The target is the biotin carboxyl carrier protein subunit of acetyl-CoA carboxylase from Actinomycetes, possibly just one domain of it.

Target sequence: MTAPMQGTVVKVAVEEGQQVSSGDLIAVLEAMKMENPVTAHKDGTITGLAVEPGAAVTQGTVLAEIKD

Starting nanobody, numbered sequentially along the chain: QVQLVESGGGSVQAGGSLRLSCAASGNTDSIKIMGWFRQGPGKEREGVASIITSDGSTYYTDSVKGRFTISQDNAKNTIYLQMNSLKPEDTAMYFCAGDEYDLSFRQLNRIWDYWGRGTQVTVSS

Backbone model:
């Protein structure tokens, strides 16, 4: 799961090791004065959660992985 | 900036009903979703129901479907939980929660920003 654009993380909605389903909210980014939700693309377990609220990211920054 | 205060808890016999209320105050326009959670003795806190404040869409965990109803009164910034056909297993501290992000309102097990202090519900057999 990577950031789709440059921005700032304003919410992290999950914890390391948490189970998620496809469509679950992972994080919210603020970019260009708009809030952009980032959702899980598949079911699985959150691993490598790499961001906290307030973090600056660029396009392609890894936010977390989803492990089957 | 947001305060949530629950009320309506109490003791009731199995098969009975209770109605919980949660009044929101402060910067309530920022709240897009509200919900109810509960924590029973020796258990982890679990989600019960959620409601999107703008359109009233609701979601319920399976264990309460058909028995519990979440509703809102936007003029009073208040949500309710009508609990019918109560069972001893429903005994818990019930918490109101709120958040600014309403995406995935069926995802109760996410991080919520605002929490009340809880109201006790006790169901005796």
């Amino acid at each position: 799961m990577t950031a789709p654009m440059q921005g700032t993380v304003v919410k992290v909605a999950v914890e390391e090791g948490q189970q998620v389903s496809s469509g679950d909210l992972i994080a919210v980014l603020e970019a260009m004065k708009m809030e952009n939700p980032v959702t899980a693309h598949k079911d699985g377990t959150i691993t490598g959660l790499a961001v906290e609220p307030g973090a600056a990211v660029t396009q392609g920054t890894v936010l977390a992985e989803i492990k089957d | 900036q947001v305060q949530l205060v629950e009320s309506g808890g109490g003791s009731v016999q199995a098969g009975g009903s209770l109605r919980l209320s949660c009044a929101a105050s402060g910067n309530t326009d920022s709240i897009k979703i509200m919900g109810w959670f509960r924590q029973g003795p020796g258990k982890e806190r679990e989600g019960v129901a959620s409601i999107i404040t703008s359109d009233g869409s609701t979601y319920y965990t399976d264990s309460v479907k058909g028995r519990f109803t979440i509703s809102q009164d936007n003029a009073k910034n208040t949500i309710y939980l009508q609990m019918n056909s109560l069972k001893p297993e429903d005994t818990a501290m019930y918490f109101c929660a709120g958040d600014e992000y309403d995406l995935s309102f069926r995802q109760l097990n996410r991080i919520w920003d605002y929490w009340g202090r809880g109201t006790q519900v006790t169901v005796s057999s």

Every structure and outcome here reflects a prediction model's view of the interface, and none was measured in a lab.

Round 1 tries E100R/L103V in the nanobody's CDR3 loop, and there is reason to expect much stronger binding. The starting design has no reliable placement on the target, but this variant settles into one. R100 hydrogen-bonds to the backbone of target V10, despite the nearby positive charge of target K11, and V103 rests against target P37. Neither substitution can claim the gain alone, and the pair becomes the baseline.

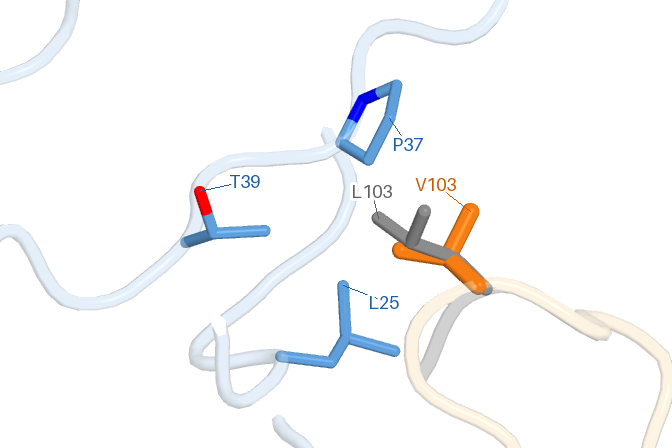
L103V beside target L25, P37 and T39, with the old side chain gray, the new one orange and target residues blue. In every panel, a dashed line is a polar contact in that particular model; some don't hold up in repeat predictions, and the text doesn't count them.

In round 2, grafting I111P onto the baseline is predicted to loosen its grip drastically. I111 lies against target A13, V14 and E15, while its backbone hydrogen-bonds to target K11 and to the backbone of A13. Proline has no backbone NH to donate and constrains the loop, which probably explains why the model can no longer place the binder. I111 stays.

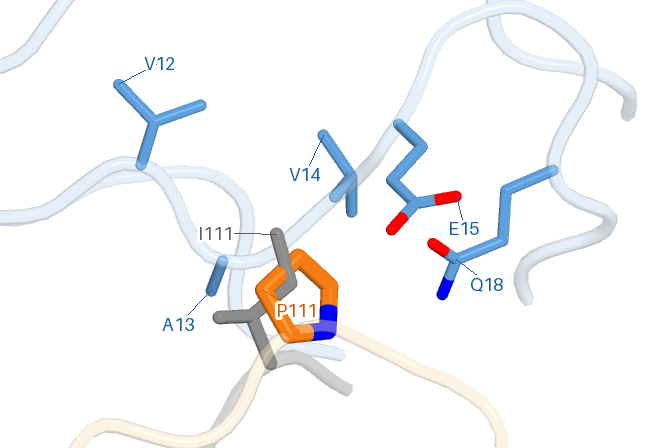
I111P near target V12, A13, V14, E15 and Q18.

Round 3 brings I52L, which is modelled to bind the target better. Neither side chain makes lasting contact from this CDR2 position, so the effect looks indirect. In CDR3, V103 and R110 now touch target L25, R110 leaves target A13, and S104 moves its hydrogen bond from the backbone of target G23 to target D24. L52 joins the baseline.

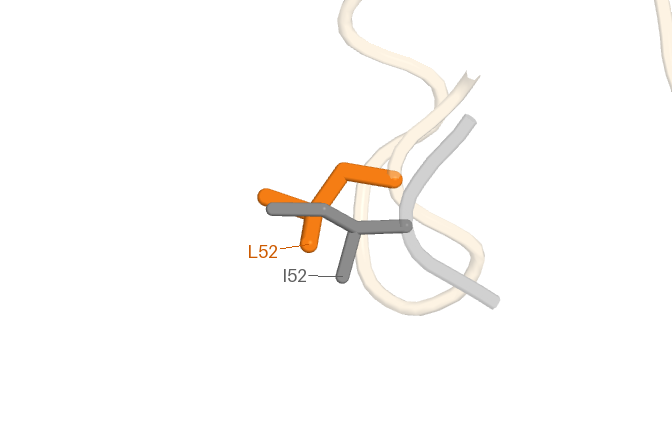
I52L, with no target residue close enough to show.

In round 4's Y101H/D113E variant, predicted recognition of the target is far poorer. The baseline's Y101 nestles against target K11, V28 and E35 and hydrogen-bonds to E35, while D113 forms a salt bridge with K11. A smaller, more polar ring and a longer acid leave no dependable binding arrangement. Either could be responsible, and both are dropped.

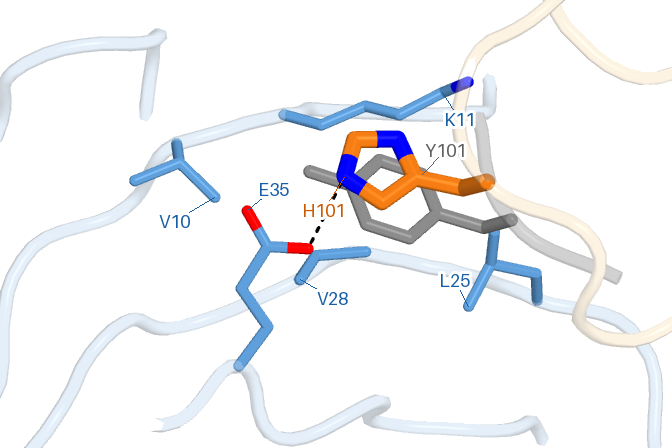
Y101H among target V10, K11, L25, V28 and E35.

Round 5 tests V103F, a weaker binder than the baseline by the model's reckoning. The ring keeps valine's contacts with target L25 and P37 and also reaches target V28 and E35. However, Y101 loses its hydrogen bond to E35, R110 leaves L25, and S104 switches from target D24 back to the G23 backbone. These shifts may outweigh the added packing, and the baseline holds.

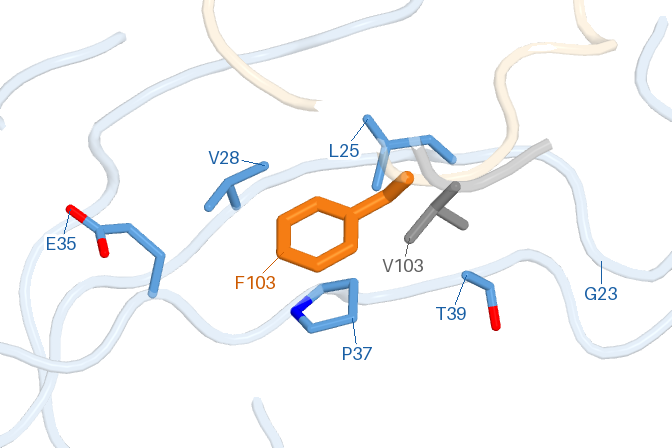
V103F among target G23, L25, V28, E35, P37 and T39.

For round 6's D99E/V103F variant, the modelled interface binds better. F103 covers the same patch as in round 5, Y101 and S104 change as they did there, and N109 loses a hydrogen bond to the backbone of target Q19. The difference in sequence is E99, which keeps aspartate's salt bridge with target K11 and also packs against that lysine, plausibly thanks to its extra methylene. D99E therefore helps when F103 is present, and both are carried forward.

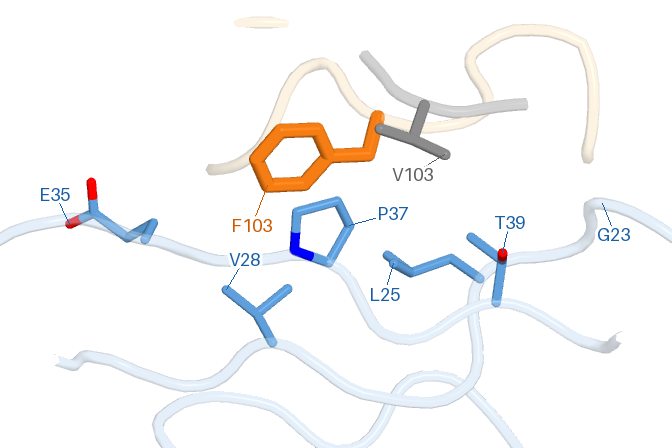
V103F, from the D99E/V103F variant, with target G23, L25, V28, E35, P37 and T39.

Round 7 makes D29S/F105W, and we can expect stronger binding. Neither position 29 in CDR1 nor position 105 in CDR3 touches the target consistently, before or after. The neighboring S104 does gain packing against target D24 and L25, so the loop may sit more snugly, though the contacts do not reveal which substitution matters. Both enter the baseline.

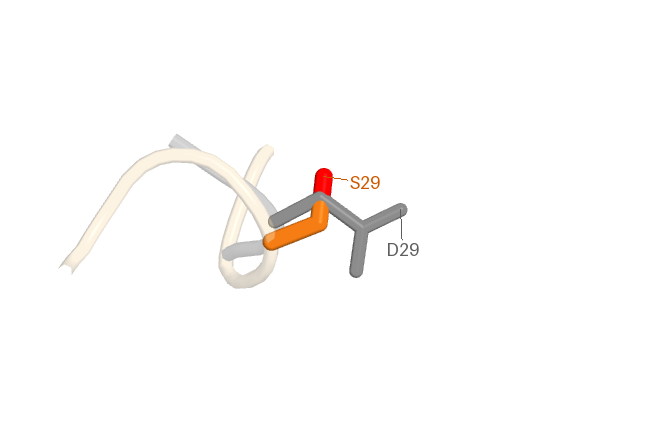
D29S, with no target residue within drawing range.

Adding F103H/S104D in round 8 sharply loosens the predicted grip. F103 had covered the largely nonpolar patch around target L25, V28 and P37, and S104 had bonded to the target G23 backbone beside D24. The variant has no trustworthy placement, perhaps because it puts a polar ring on a greasy surface and an acid next to an acid. It is set aside.

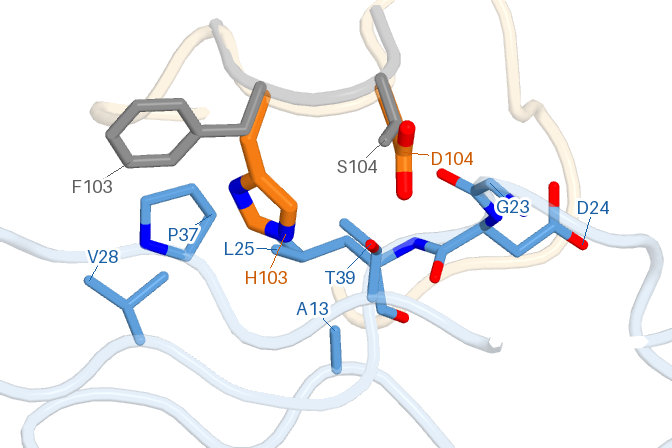
F103H/S104D laid onto the earlier design's pose, near target A13, G23, D24, L25, V28, P37 and T39.

Round 9's S104R is computed to bind the target worse. Arginine keeps the hydrogen bond to target G23 and packs on G23 and L25, but it leaves target D24 and forms no salt bridge with it. Farther away, R100 loses its bond to target V10 and I111 slips off target E15. The long side chain may nudge the whole loop, and serine stays.

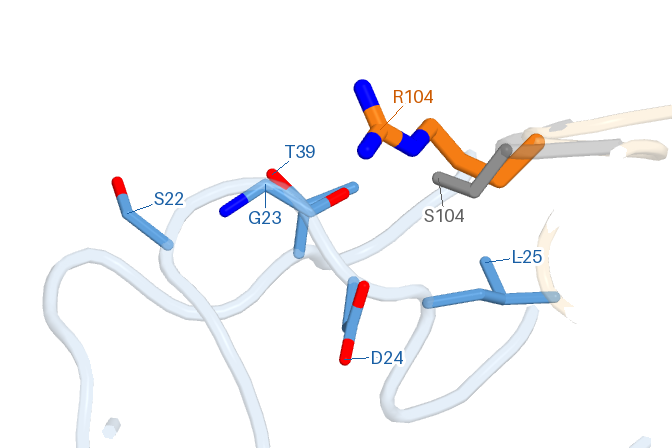
S104R beside target S22, G23, D24, L25 and T39.

With N109L/D113F in round 10, recognition is predicted to fall far below the baseline's. N109 had leaned on target Q18 and bonded to it through its own backbone, while D113 had paired with target K11. With hydrophobic side chains at both positions, the model finds no convincing way to dock. Losing the salt bridge is a likely contributor, and neither change is kept.

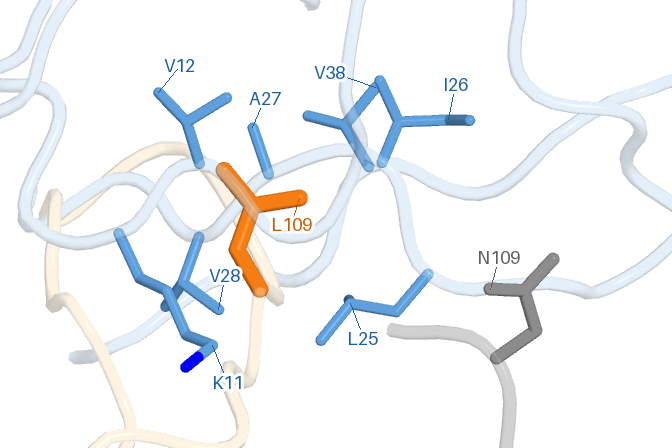
N109L laid onto the earlier design's pose, with target K11, V12, L25, I26, A27, V28 and V38.

Round 11 tries Y101F/Q107I, which the model reckons a much weaker binder. F101 preserves tyrosine's packing and adds target V10. By contrast, Q107 had packed on target D24 and L25 and hydrogen-bonded to the L25 backbone, and I107 holds none of this. S104 and N109 lose their packing too. Suspicion falls on Q107I, though the pair does not isolate it, and the baseline stands.

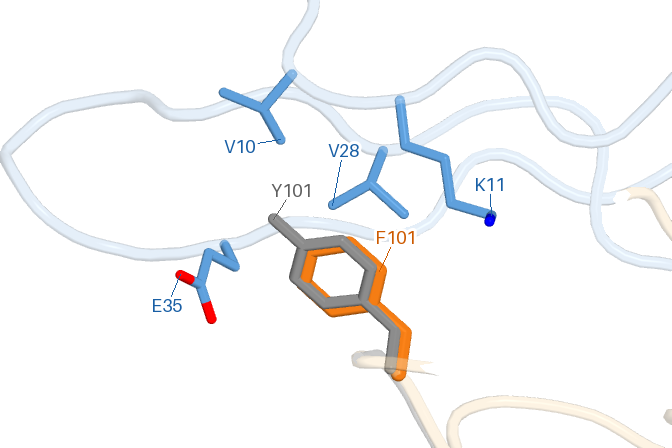
Y101F among target V10, K11, V28 and E35.

For F103W/I111M in round 12, the computed interface binds worse. M111 reproduces isoleucine's contacts, and Y101 regains its hydrogen bond to target E35. W103 still touches target V28, E35 and P37, but both it and S104 lose target L25. Tryptophan may fit this patch less neatly, although methionine could share the blame. Both are discarded.

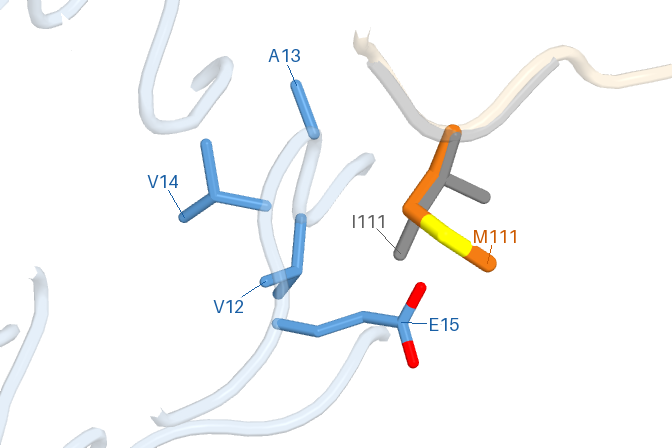
I111M against target V12, A13, V14 and E15.

Round 13 takes S104D alone, and binding is expected to be much weaker. Serine's bond to target G23 and its packing on target D24 and L25 vanish, leaving the new carboxylate close to that of D24. R100 also lets go of target V10. Charge repulsion is the natural reading, and it could account for much of round 8. S104 remains.

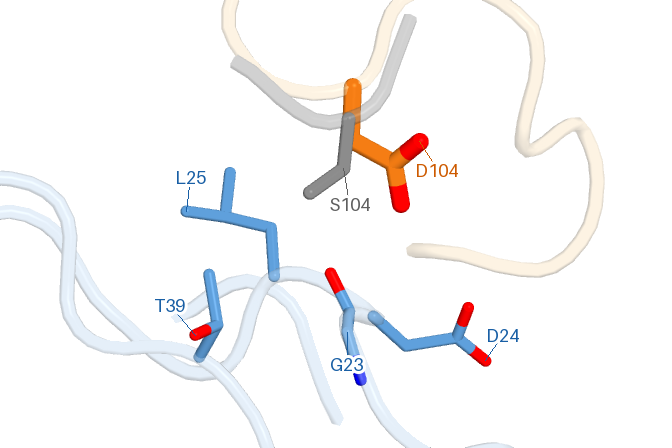
S104D next to target G23, D24, L25 and T39.

Putting D113F on the baseline in round 14 greatly weakens its modelled hold. The ring packs against target K11 but cannot replace aspartate's salt bridge, and R100 moves away from K11 and loses its bond to target V10. Packing seems a poor exchange for charge pairing here, which also fits round 10. D113 is retained.

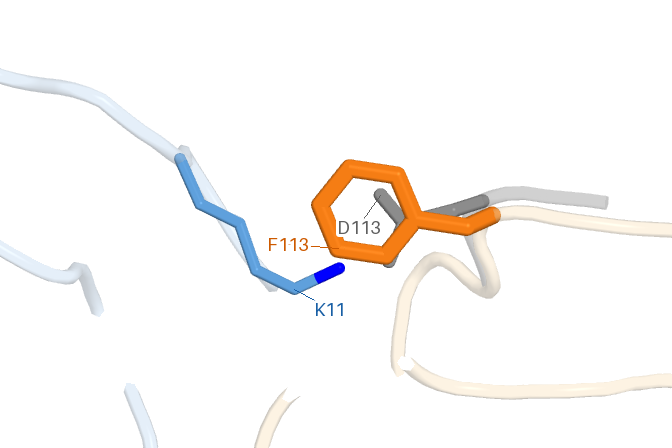
D113F beside target K11.

Round 15's E99W/R100V is predicted to bind far worse. It removes both the E99 salt bridge to target K11 and the arginine that bonded to the target V10 backbone, and no reliable complex emerges. This corner appears to depend on polar contacts, though the two losses cannot be separated. The baseline is unchanged.

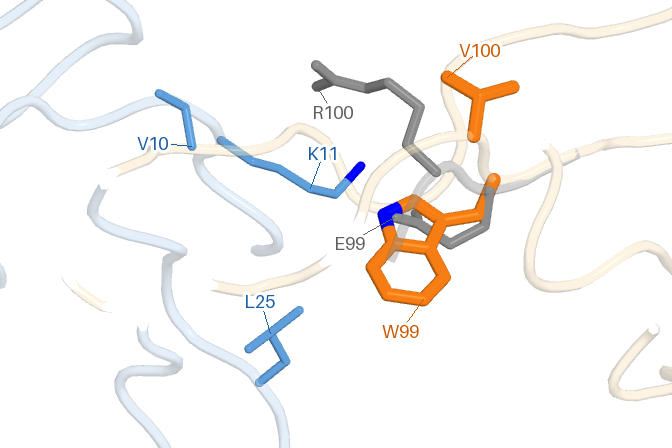
E99W/R100V laid onto the earlier design's pose, near target V10, K11 and L25.

In round 16's F103L/I111L variant, modelled recognition is much poorer. L103 touches target L25 and P37 but no longer reaches V28 or E35. L111 keeps isoleucine's packing yet loses the backbone pairing with target A13. Y101 recovers its bond to E35, but E99, S104 and N109 all shed packing. Even conservative swaps can apparently unsettle the loop, and these are not adopted.

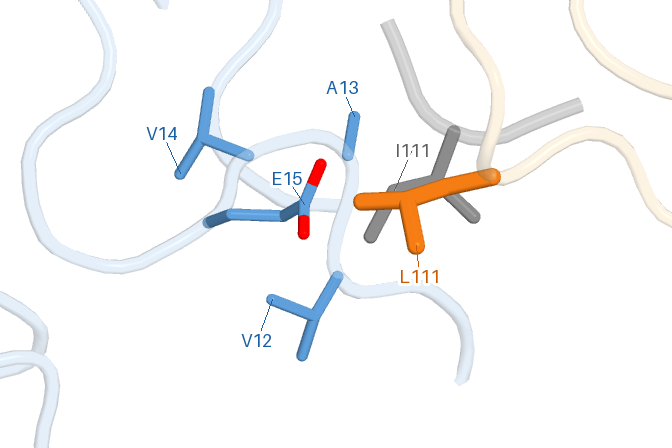
I111L against target V12, A13, V14 and E15.

Round 17 tests Q107Y, a far weaker binder in the model's estimation. Tyrosine gives up glutamine's packing on target D24 and L25 and its bond to the L25 backbone. N109 finds hydrogen bonds to target Q19 and D24, and R110 touches L25, but S104 and N109 lose their packing, as in round 11. Glutamine's slim, polar side chain probably helps seat this stretch, and it stays.

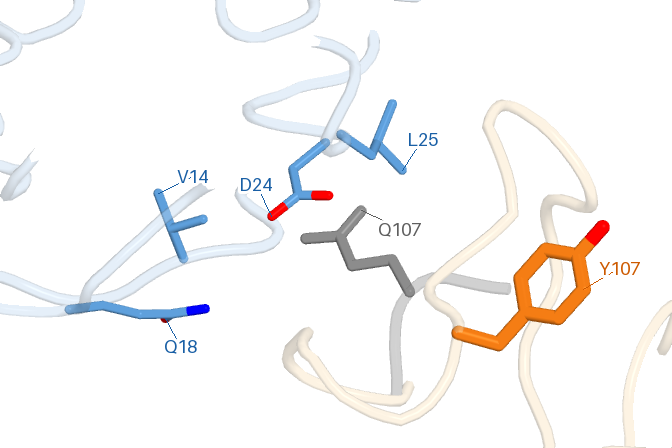
Q107Y near target V14, Q18, D24 and L25.

The best design is the round 7 baseline, carrying D29S/I52L/D99E/E100R/L103F/F105W. It has a confidently modelled interface and is predicted to bind far better than the start.

Its sequence: QVQLVESGGGSVQAGGSLRLSCAASGNTSSIKIMGWFRQGPGKEREGVASILTSDGSTYYTDSVKGRFTISQDNAKNTIYLQMNSLKPEDTAMYFCAGERYDFSWRQLNRIWDYWGRGTQVTVSS

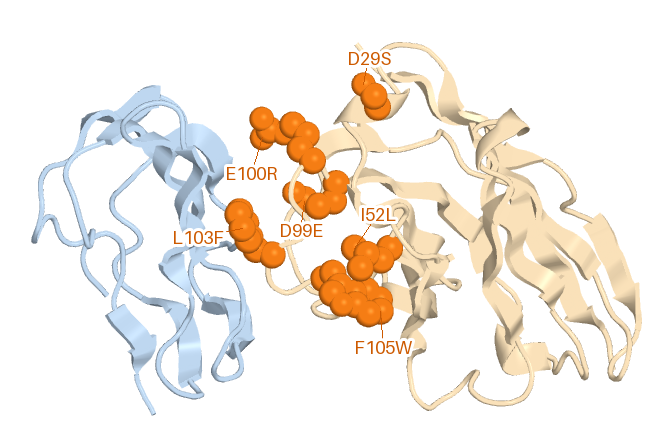
The whole final complex, with the target pale blue, the binder pale orange and side chains that differ from the start as orange spheres.

The predictions favor a binder that grips this target through CDR3. Target K11 wants acidic partners, E99 and D113, with the Y101 ring alongside and R100 bonding to the target V10 backbone. The patch of target L25, V28, E35 and P37 suits phenylalanine at binder position 103, provided E99 accompanies it. Around target G23 to L25, the model prefers a small, neutral serine at 104 and a hydrogen-bonding glutamine at 107. N109 meets target Q18, and I111 supplies both packing and backbone pairing along target A13 to E15.

The changes predicted to hurt on their own are proline at binder position 111, aspartate or arginine at 104, tyrosine at 107 and phenylalanine in place of the acid at 113. Extra packing seems a poor reason to surrender a salt bridge or a backbone hydrogen bond. Positions off the interface still deserve attention, since L52 and the S29/W105 pair improve predicted binding without steadily touching the target.